The binder covers a patch of ribonuclease 3-like protein 2, from Quercus suber, where a helix meets several strands and loops. Hydrophobic side chains lie among charged ones here, facing an 84-residue minibinder with two helices. The structures and binding effects that follow, however plausible, are computed predictions rather than measurements.

Target: MPTNVGRLDFSFGLNKSFEIDGAKQKLHELCGKKKWPKPIYSLEKDEGPPQDKKYVSSVQIPTVDDILYIEGDEKSTVKEAQNSAASWIICALQESNYL

Starting binder: SERERRRRLLLREMEELYNNYEEFKREKEEELEEVERELEEARGGDGEEVRRLEKRARQLRRMLFVAKMRFKREMRKLRRELAQ

A model of the two together, with the target as the first chain:
Amino acid sequence: MPTNVGRLDFSFGLNKSFEIDGAKQKLHELCGKKKWPKPIYSLEKDEGPPQDKKYVSSVQIPTVDDILYIEGDEKSTVKEAQNSAASWIICALQESNYL
Amino acid sequence: SERERRRRLLLREMEELYNNYEEFKREKEEELEEVERELEEARGGDGEEVRRLEKRARQLRRMLFVAKMRFKREMRKLRRELAQ
């Protein structure tokens, strides 16, 4: 029987839009509990006219074992973009059973 | 012996996990490379197509992230069992 890893064909990040309310705060608390460094957010996309701005944020957590990194979805504000990145890394860590 | 048999089974499980992970990784990396080629060709053109391709690339990178973390966790678990 192949492992779940070798047969990973799940729709994670494919056909889904989701947000976790307060994801930045929740990620901060998770990092504290795990004794990880504070998350670092970076703007990867900042485009468009003032009435149609498009932002993408990434989040990075440089742990001793791994540099955890994920990009969020495209959003119309920096705050939403950061929350999207936080939401995705929380979900990815949970889905991978890393936690 | 039973301990030796258990060890052989664990080593086989670890090999299968590695092979399955590498196959998945290779497949998704090939898909990501194709998406990135398409994205380069589409830049400066249809903005909706560019955004669709960028979204697909992010999805593939997220899949690769989850696969890597699962692989590391499961391999660590098997290594601990092997040491018992």

Every swap is made in the binder, and each variant is built from and compared with the incumbent, the best design so far.

## Variant 1

In R56Y/R62S/K72R, R56 has no steady partner, and K72 forms a salt bridge with the target's D66. R62 packs against the target's I70 and W88, hydrogen-bonds to the backbone of E71 and G72, and pairs with D73. The variant scores far below the incumbent, with no reliable placement on the target. Serine's lack of reach and charge is a likely cause, though the other swaps may contribute.

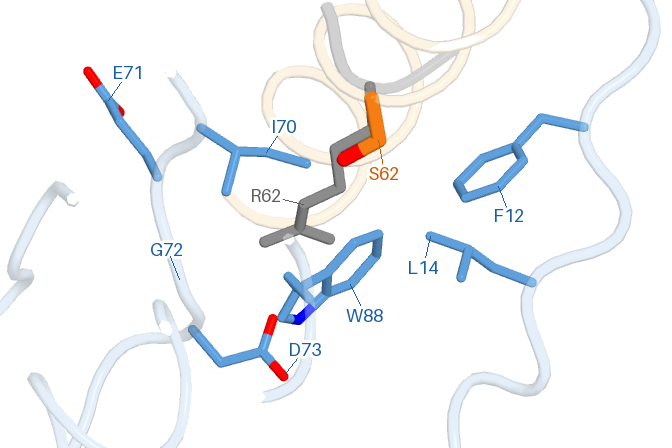
R62S near the target's I70, D73 and W88, with the old side chain gray, the new one orange and target residues blue. Here and below, any dashes link polar atoms that lie close in one sampled model; the discussion ignores those that don't recur across predictions.

## Variant 2

F24Y/Q59R alters two residues without steady target contacts. It scores level with the incumbent. Y24 lies against the target's F10 and S11, and R59 grazes N15, to no evident benefit.

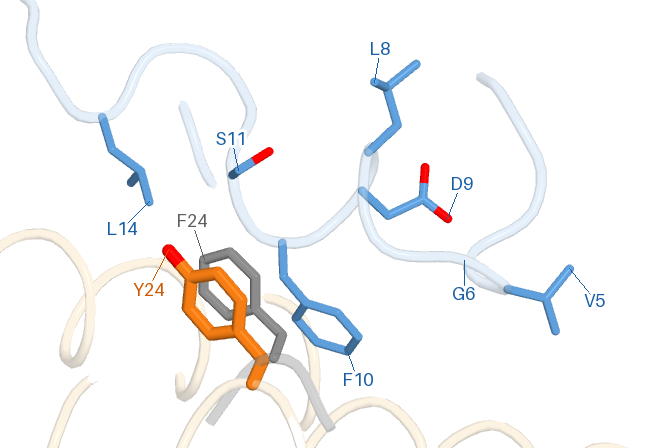
F24Y beside the target's F10 and S11.

## Variant 3

R62K/F65V/R70V replaces R62, along with F65, which rests on the target's L68 and A92, and R70, which touches its L8 and S96. The result falls far below the incumbent and yields no dependable pose. Lysine keeps the charge but lacks arginine's flat, branched array of hydrogen-bond donors, and the valines remove bulk. Either loss could matter.

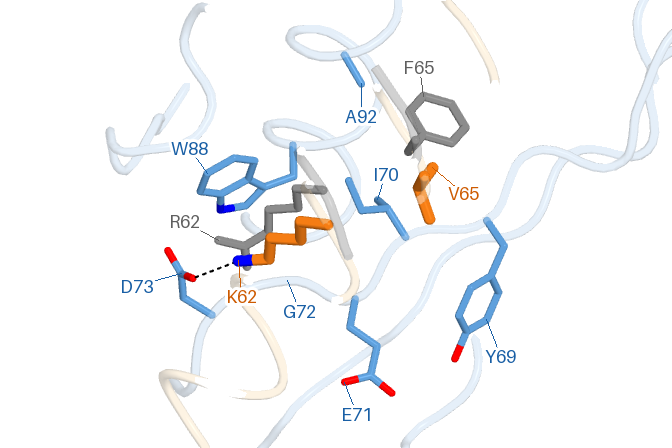
R62K and F65V with the target's I70, D73, W88 and A92.

## Variant 4

R70K/F71Y changes the arginine on the target's L8 and S96 and a phenylalanine with no regular partner. The variant ties with the incumbent. K70 adds a salt bridge to the target's E95 and a hydrogen bond to the D9 backbone, and both new residues touch F10. The binder's V66 loses the target's S96, which may offset some of the gain.

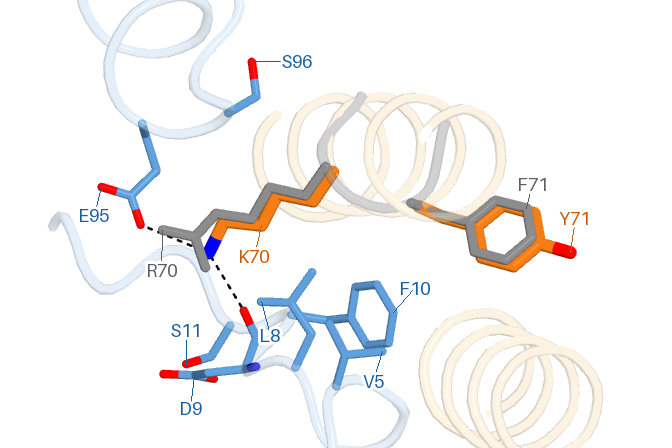
R70K and F71Y near the target's D9, F10 and E95.

## Variant 5

R61Q/R62M removes an arginine that only brushes the target's E71, and its neighbor on I70 and W88. This scores far below the incumbent, and the pose is uncertain. Methionine is long and greasy, but cannot supply the polar bonds of R62, which may explain the drop.

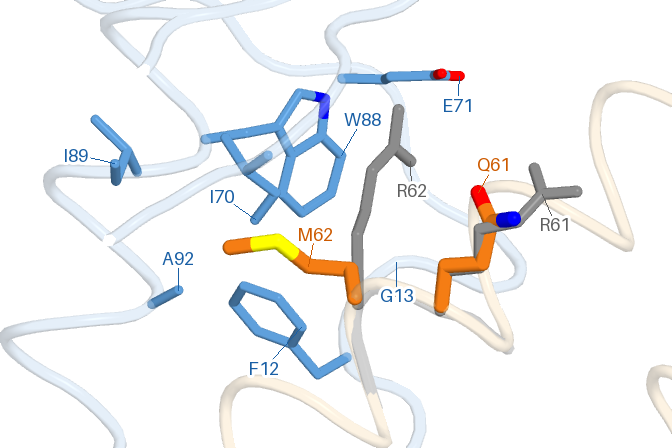
R62M and R61Q near the target's I70, E71 and W88, with the variant laid onto the earlier design's pose.

## Variant 6

R70M/K72Y/R73K involves R70 on the target's L8 and S96, K72 paired with D66, and R73, which touches N97 and bonds to its backbone. The variant scores far below the incumbent. M70 keeps its packing and adds the target's F10, but Y72 hardly reaches D66, and K73 touches N97 without the hydrogen bond. The missing polar links are plausible causes.

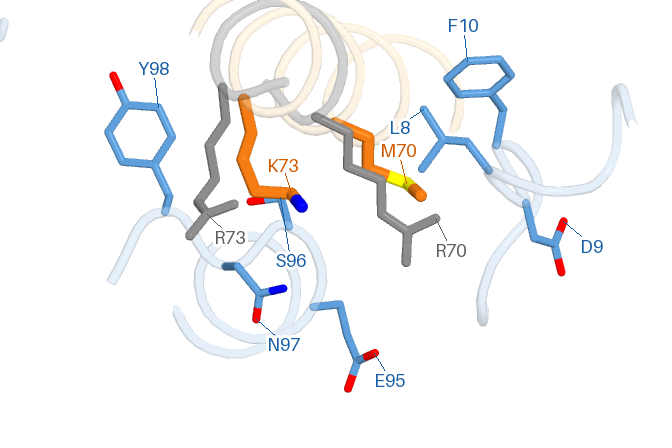
R70M and R73K near the target's F10, S96 and N97.

## Variant 7

In N20E/R51I/R62A, N20 skims the target's G6, R51 lies against the like-charged K54, and R62 spans the target's strand and helix. The score is far below the incumbent's. E20 makes only glancing contact, I51 makes no steady contact, and A62 retains just the target's W88. Losing the polar network at 62 probably outweighs any relief of repulsion at 51.

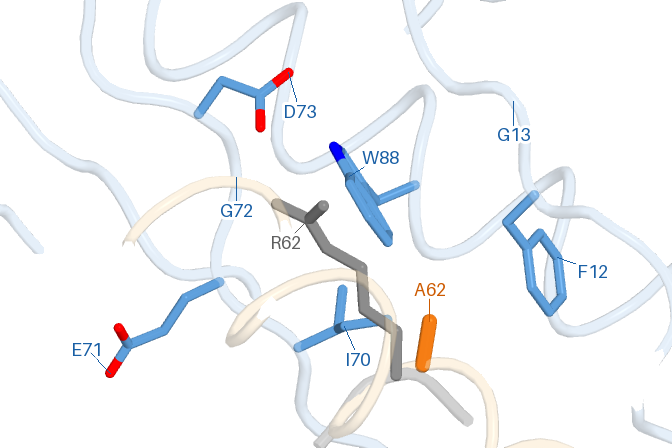
R62A facing the target's I70, D73 and W88.

## Variant 8

N20V/E54K/K55R changes N20 beside the target's G6, E54, which pairs with its K45, and the unpartnered K55. It scores below the incumbent. V20 finds the target's F10, but neither new basic residue holds a contact. The charge reversal removes the salt bridge and may loosen this end of the helix, since the binder's R51 and R58 also lose packing.

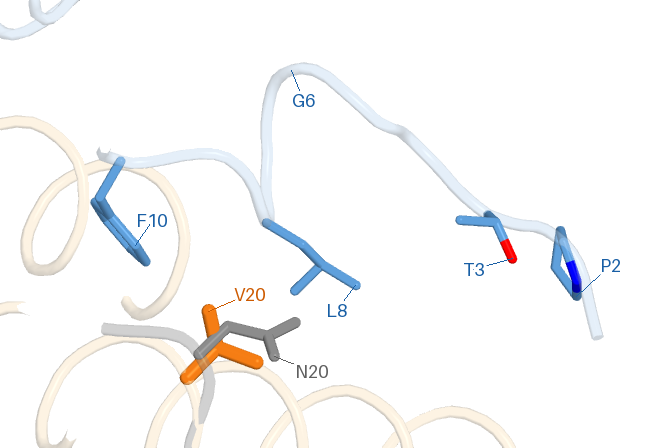
N20V near the target's G6 and F10.

## Variant 9

V66A/R70M alters V66, nestled among the target's F12, A92, E95 and S96, and R70, on L8 and S96. The variant scores about even with the incumbent. A66 keeps only the target's F12, while M70 meets V5 and S96. Methionine at 70 is tolerated here, which shifts suspicion in variant 6 toward the swaps at 72 and 73.

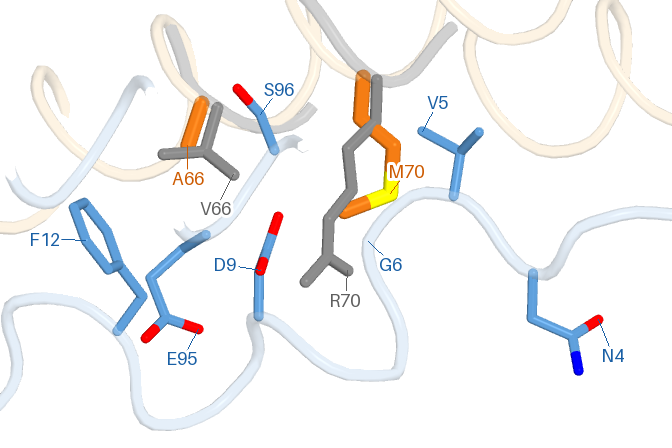
R70M and V66A near the target's V5, F12 and S96.

## Variant 10

L17F/R62H puts rings in place of L17, on the target's V5, and R62, with its mix of packing and polar bonds. It lands far below the incumbent. F17 merely brushes the target's L8. H62 preserves the packing on I70 and W88 and the bond to E71, but loses G72 and D73, perhaps because histidine is shorter and mostly uncharged.

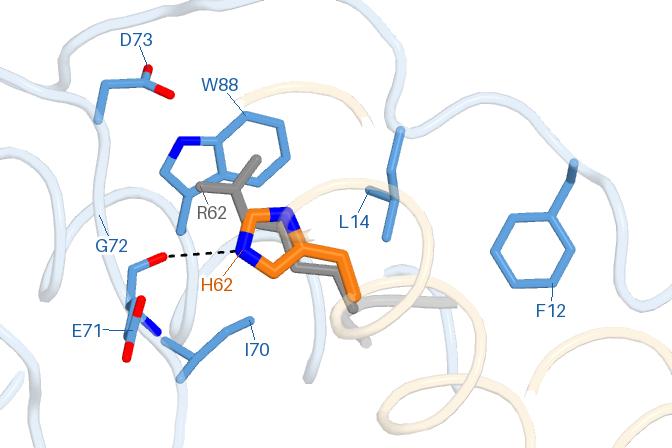
R62H with the target's I70, E71, D73 and W88.

## Variant 11

K28R/E54D/M63W changes the unpartnered K28, E54 paired with the target's K45, and M63 on its L14. The score matches the incumbent's. R28 stays free, D54 preserves the salt bridge, and W63 spreads over the target's S11, L14 and N15. The binder's V66 and M69 lose some contacts, so the larger ring may simply redistribute packing.

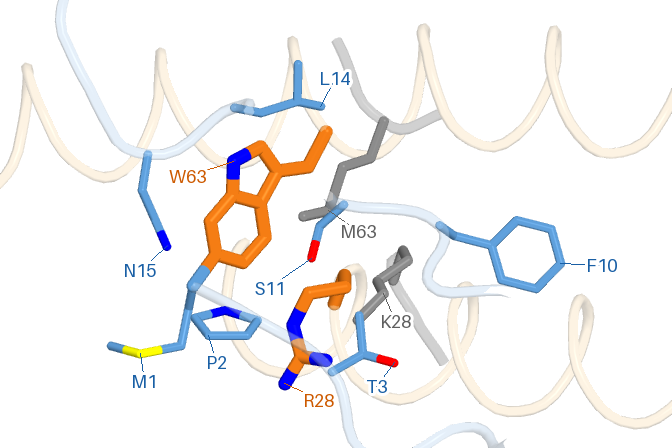
M63W and K28R, with the target's S11, L14 and N15.

## Variant 12

F65L/R70K revisits F65, on the target's L68 and A92, and R70, on its L8 and S96. It scores above the incumbent and replaces it, so both swaps carry forward. L65 packs on the target's I70, while K70 touches F10, bonds to the D9 backbone and pairs with E95. The binder's M69 gains the target's L93 and S96. K70 makes these same bonds in variant 4 without a gain, so the smaller leucine may help the helix settle, although neither swap is tested alone.

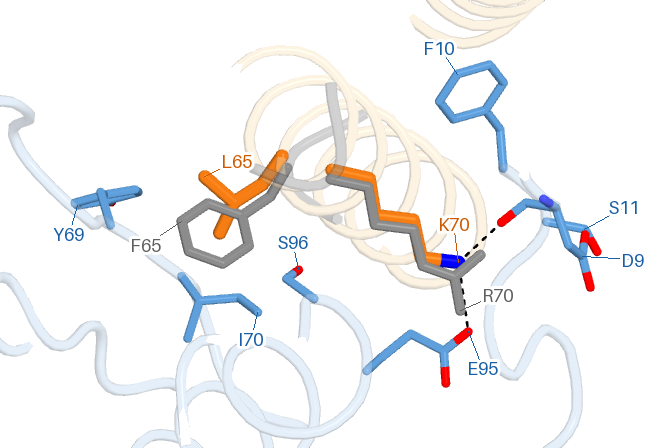
R70K and F65L near the target's D9, I70 and E95.

## Variant 13

N20I/R62E replaces N20, now bonded to the backbone of the target's G6, and R62, whose packing now includes F12. The variant scores far below the incumbent and has no trustworthy pose. Glutamate would be expected to repel the target's D73, and an isoleucine side chain cannot form hydrogen bonds.

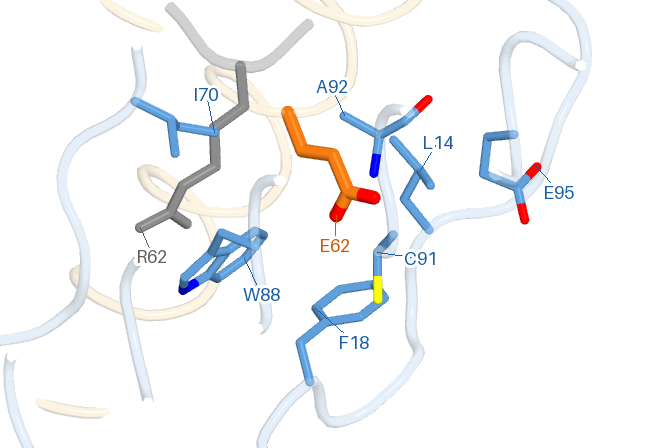
R62E near the target's I70 and W88.

## Variant 14

In F24Y/K68R/R73V, F24 now rests on the target's F10, K68 has no steady partner, and R73 touches the target's Y98 and bonds to the N97 backbone. This variant scores above the incumbent, and all three swaps are kept. Y24 covers the target's F10 and S11, R68 forms a salt bridge with D66, and V73 packs on Y98. The added charge pair is a plausible source of the gain, though it is not isolated. The bond to N97 appears dispensable, making K72Y the likelier liability in variant 6.

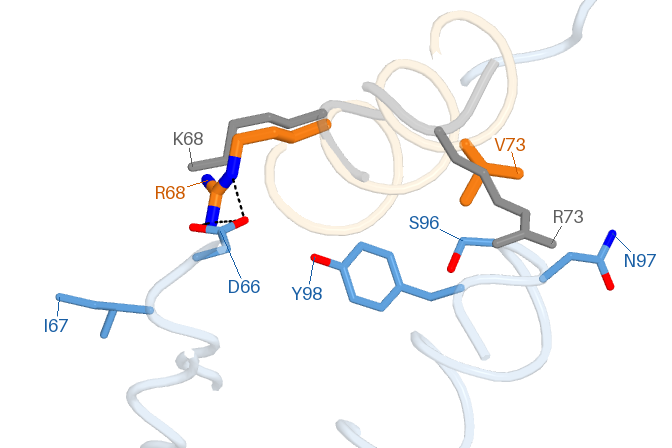
R73V and K68R near the target's D66, N97 and Y98.

## Variant 15

E13Y/V66P/K72E changes E13, which skims the target's N-terminus, V66 on its F12 and A92, and K72, bonded to the D65 backbone and paired with D66. The result scores far below the incumbent. Y13 packs on the target's P2 and V5, and P66 keeps valine's partners, but E72 sets a negative charge beside D66. That repulsion and proline's tendency to distort a helix could both contribute.

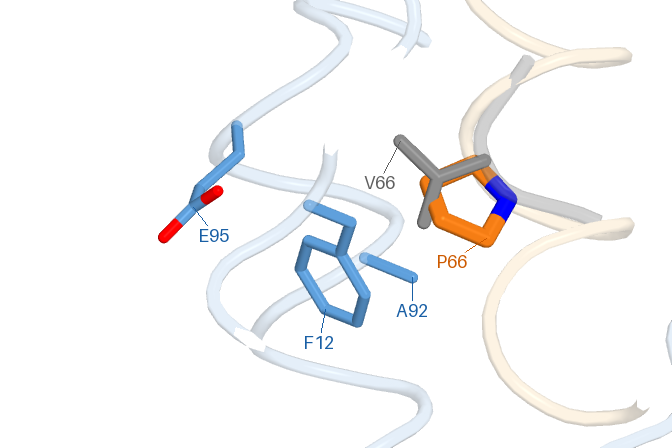
V66P facing the target's F12, A92 and E95.

## Variant 16

E13F/V66I/E81N again alters the lightly touching E13 and V66 on the target's F12 and A92, together with the unpartnered E81. It scores on a par with the incumbent. F13 meets the target's M1 and V5, I66 adds E95, and N81 stays free. Position 66 seems to accept a range of aliphatic sizes.

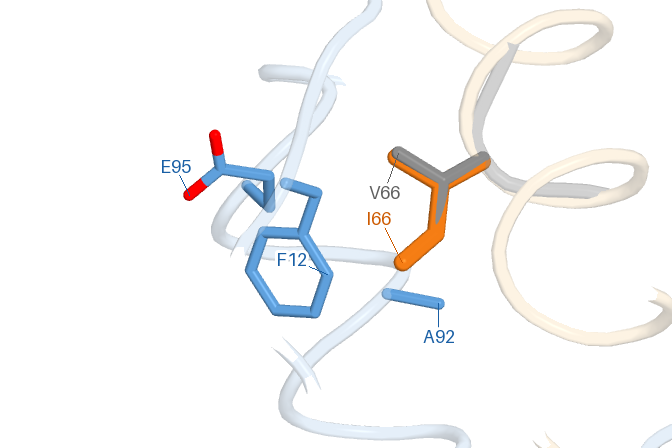
V66I with the target's F12, A92 and E95.

## Variant 17

Y21D/R68F/M69S takes Y21 from the target's F10, R68 from D66, and M69 from a pocket lined by L68, A92, L93, S96 and Y98. The variant scores far below the incumbent and adopts a different pose. D21 has no steady contact, F68 makes only glancing ones, and S69 lies on the target's L68 and Y69, bonding to the latter's backbone. Losing hydrophobic packing and a salt bridge together probably undoes the original fit.

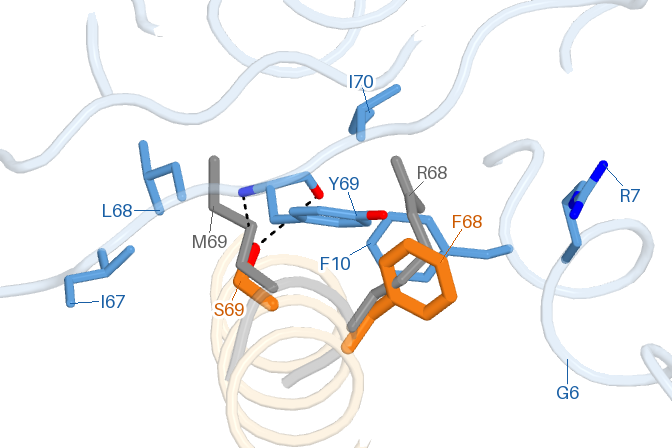
M69S and R68F near the target's L68, Y69 and I70, with the old binder laid onto the new pose.

## Variant 18

R62I/L78I changes R62, between the target's F12, I70 and W88, and L78, on its V5. It scores below the incumbent. I62 still packs on the target's I70 and W88 but forms none of arginine's polar bonds, and I78 leaves V5. Hydrophobic packing seems to replace only part of what arginine provides.

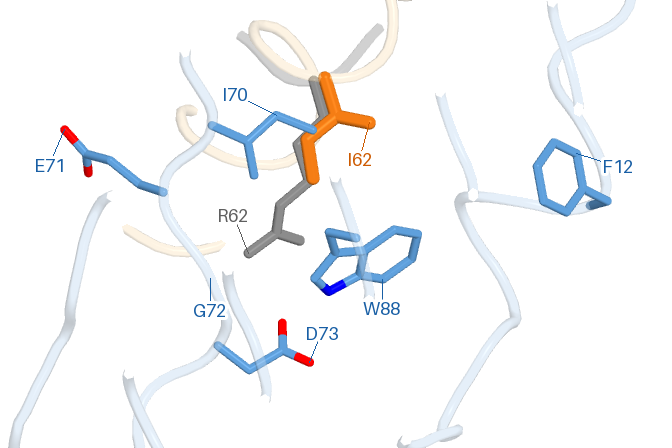
R62I near the target's I70, D73 and W88.

## Variant 19

In Q59I/R61F/A67R, Q59 grazes the target's N15, R61 grazes E71, and A67 sits against F10. The score comes in below the incumbent's. I59 packs on the target's L14 and N15, but F61 and R67 find no steady partners. The pose shifts, and the binder's Y21 and Y24 lose the target's F10, suggesting that arginine crowds a space suited to alanine.

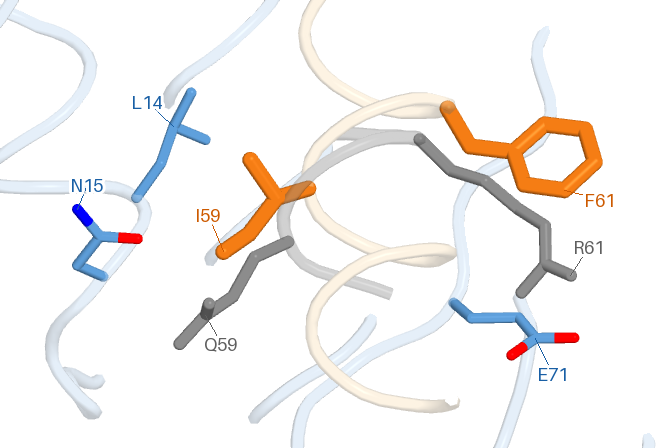
Q59I and R61F near the target's L14, N15 and E71.

## What the predictions favor

Variant 14 is the best overall. It carries F24Y/F65L/K68R/R70K/R73V and scores far above the start, with a confidently predicted interface.

Final binder: SERERRRRLLLREMEELYNNYEEYKREKEEELEEVERELEEARGGDGEEVRRLEKRARQLRRMLLVARMKFKVEMRKLRRELAQ

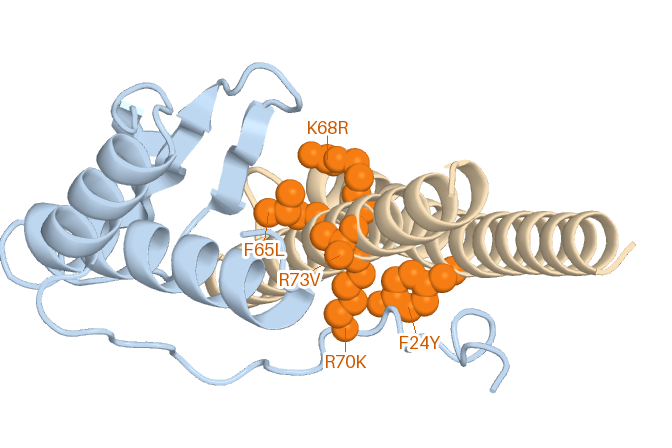
The whole final complex, with the target pale blue, the binder pale orange and side chains that differ from the start as orange spheres.

The predictions favor arginine at binder position 62, where it packs against the target's F12, I70 and W88 while bonding to the strand's edge and D73. Every variant replacing it scores lower, although each carries other swaps too. Nearby, they favor leucine at 65, a small or medium aliphatic residue at 66, and methionine at 69 to fill the target's pocket beside L93 and Y98. The target's F10 is best served by the binder's aromatic residues at 21 and 24, with a small residue at 67.

Around this core, the favored charges complement the target: binder R68 and K72 for its D66, K70 for its E95, and an acid at 54 for its K45. The changes to avoid, judging from these combined swaps, are charge reversals at binder positions 54, 62 and 72, proline at 66, a small polar residue at 69 and bulk at 67. Extra contacts at the margins do not by themselves improve predicted binding.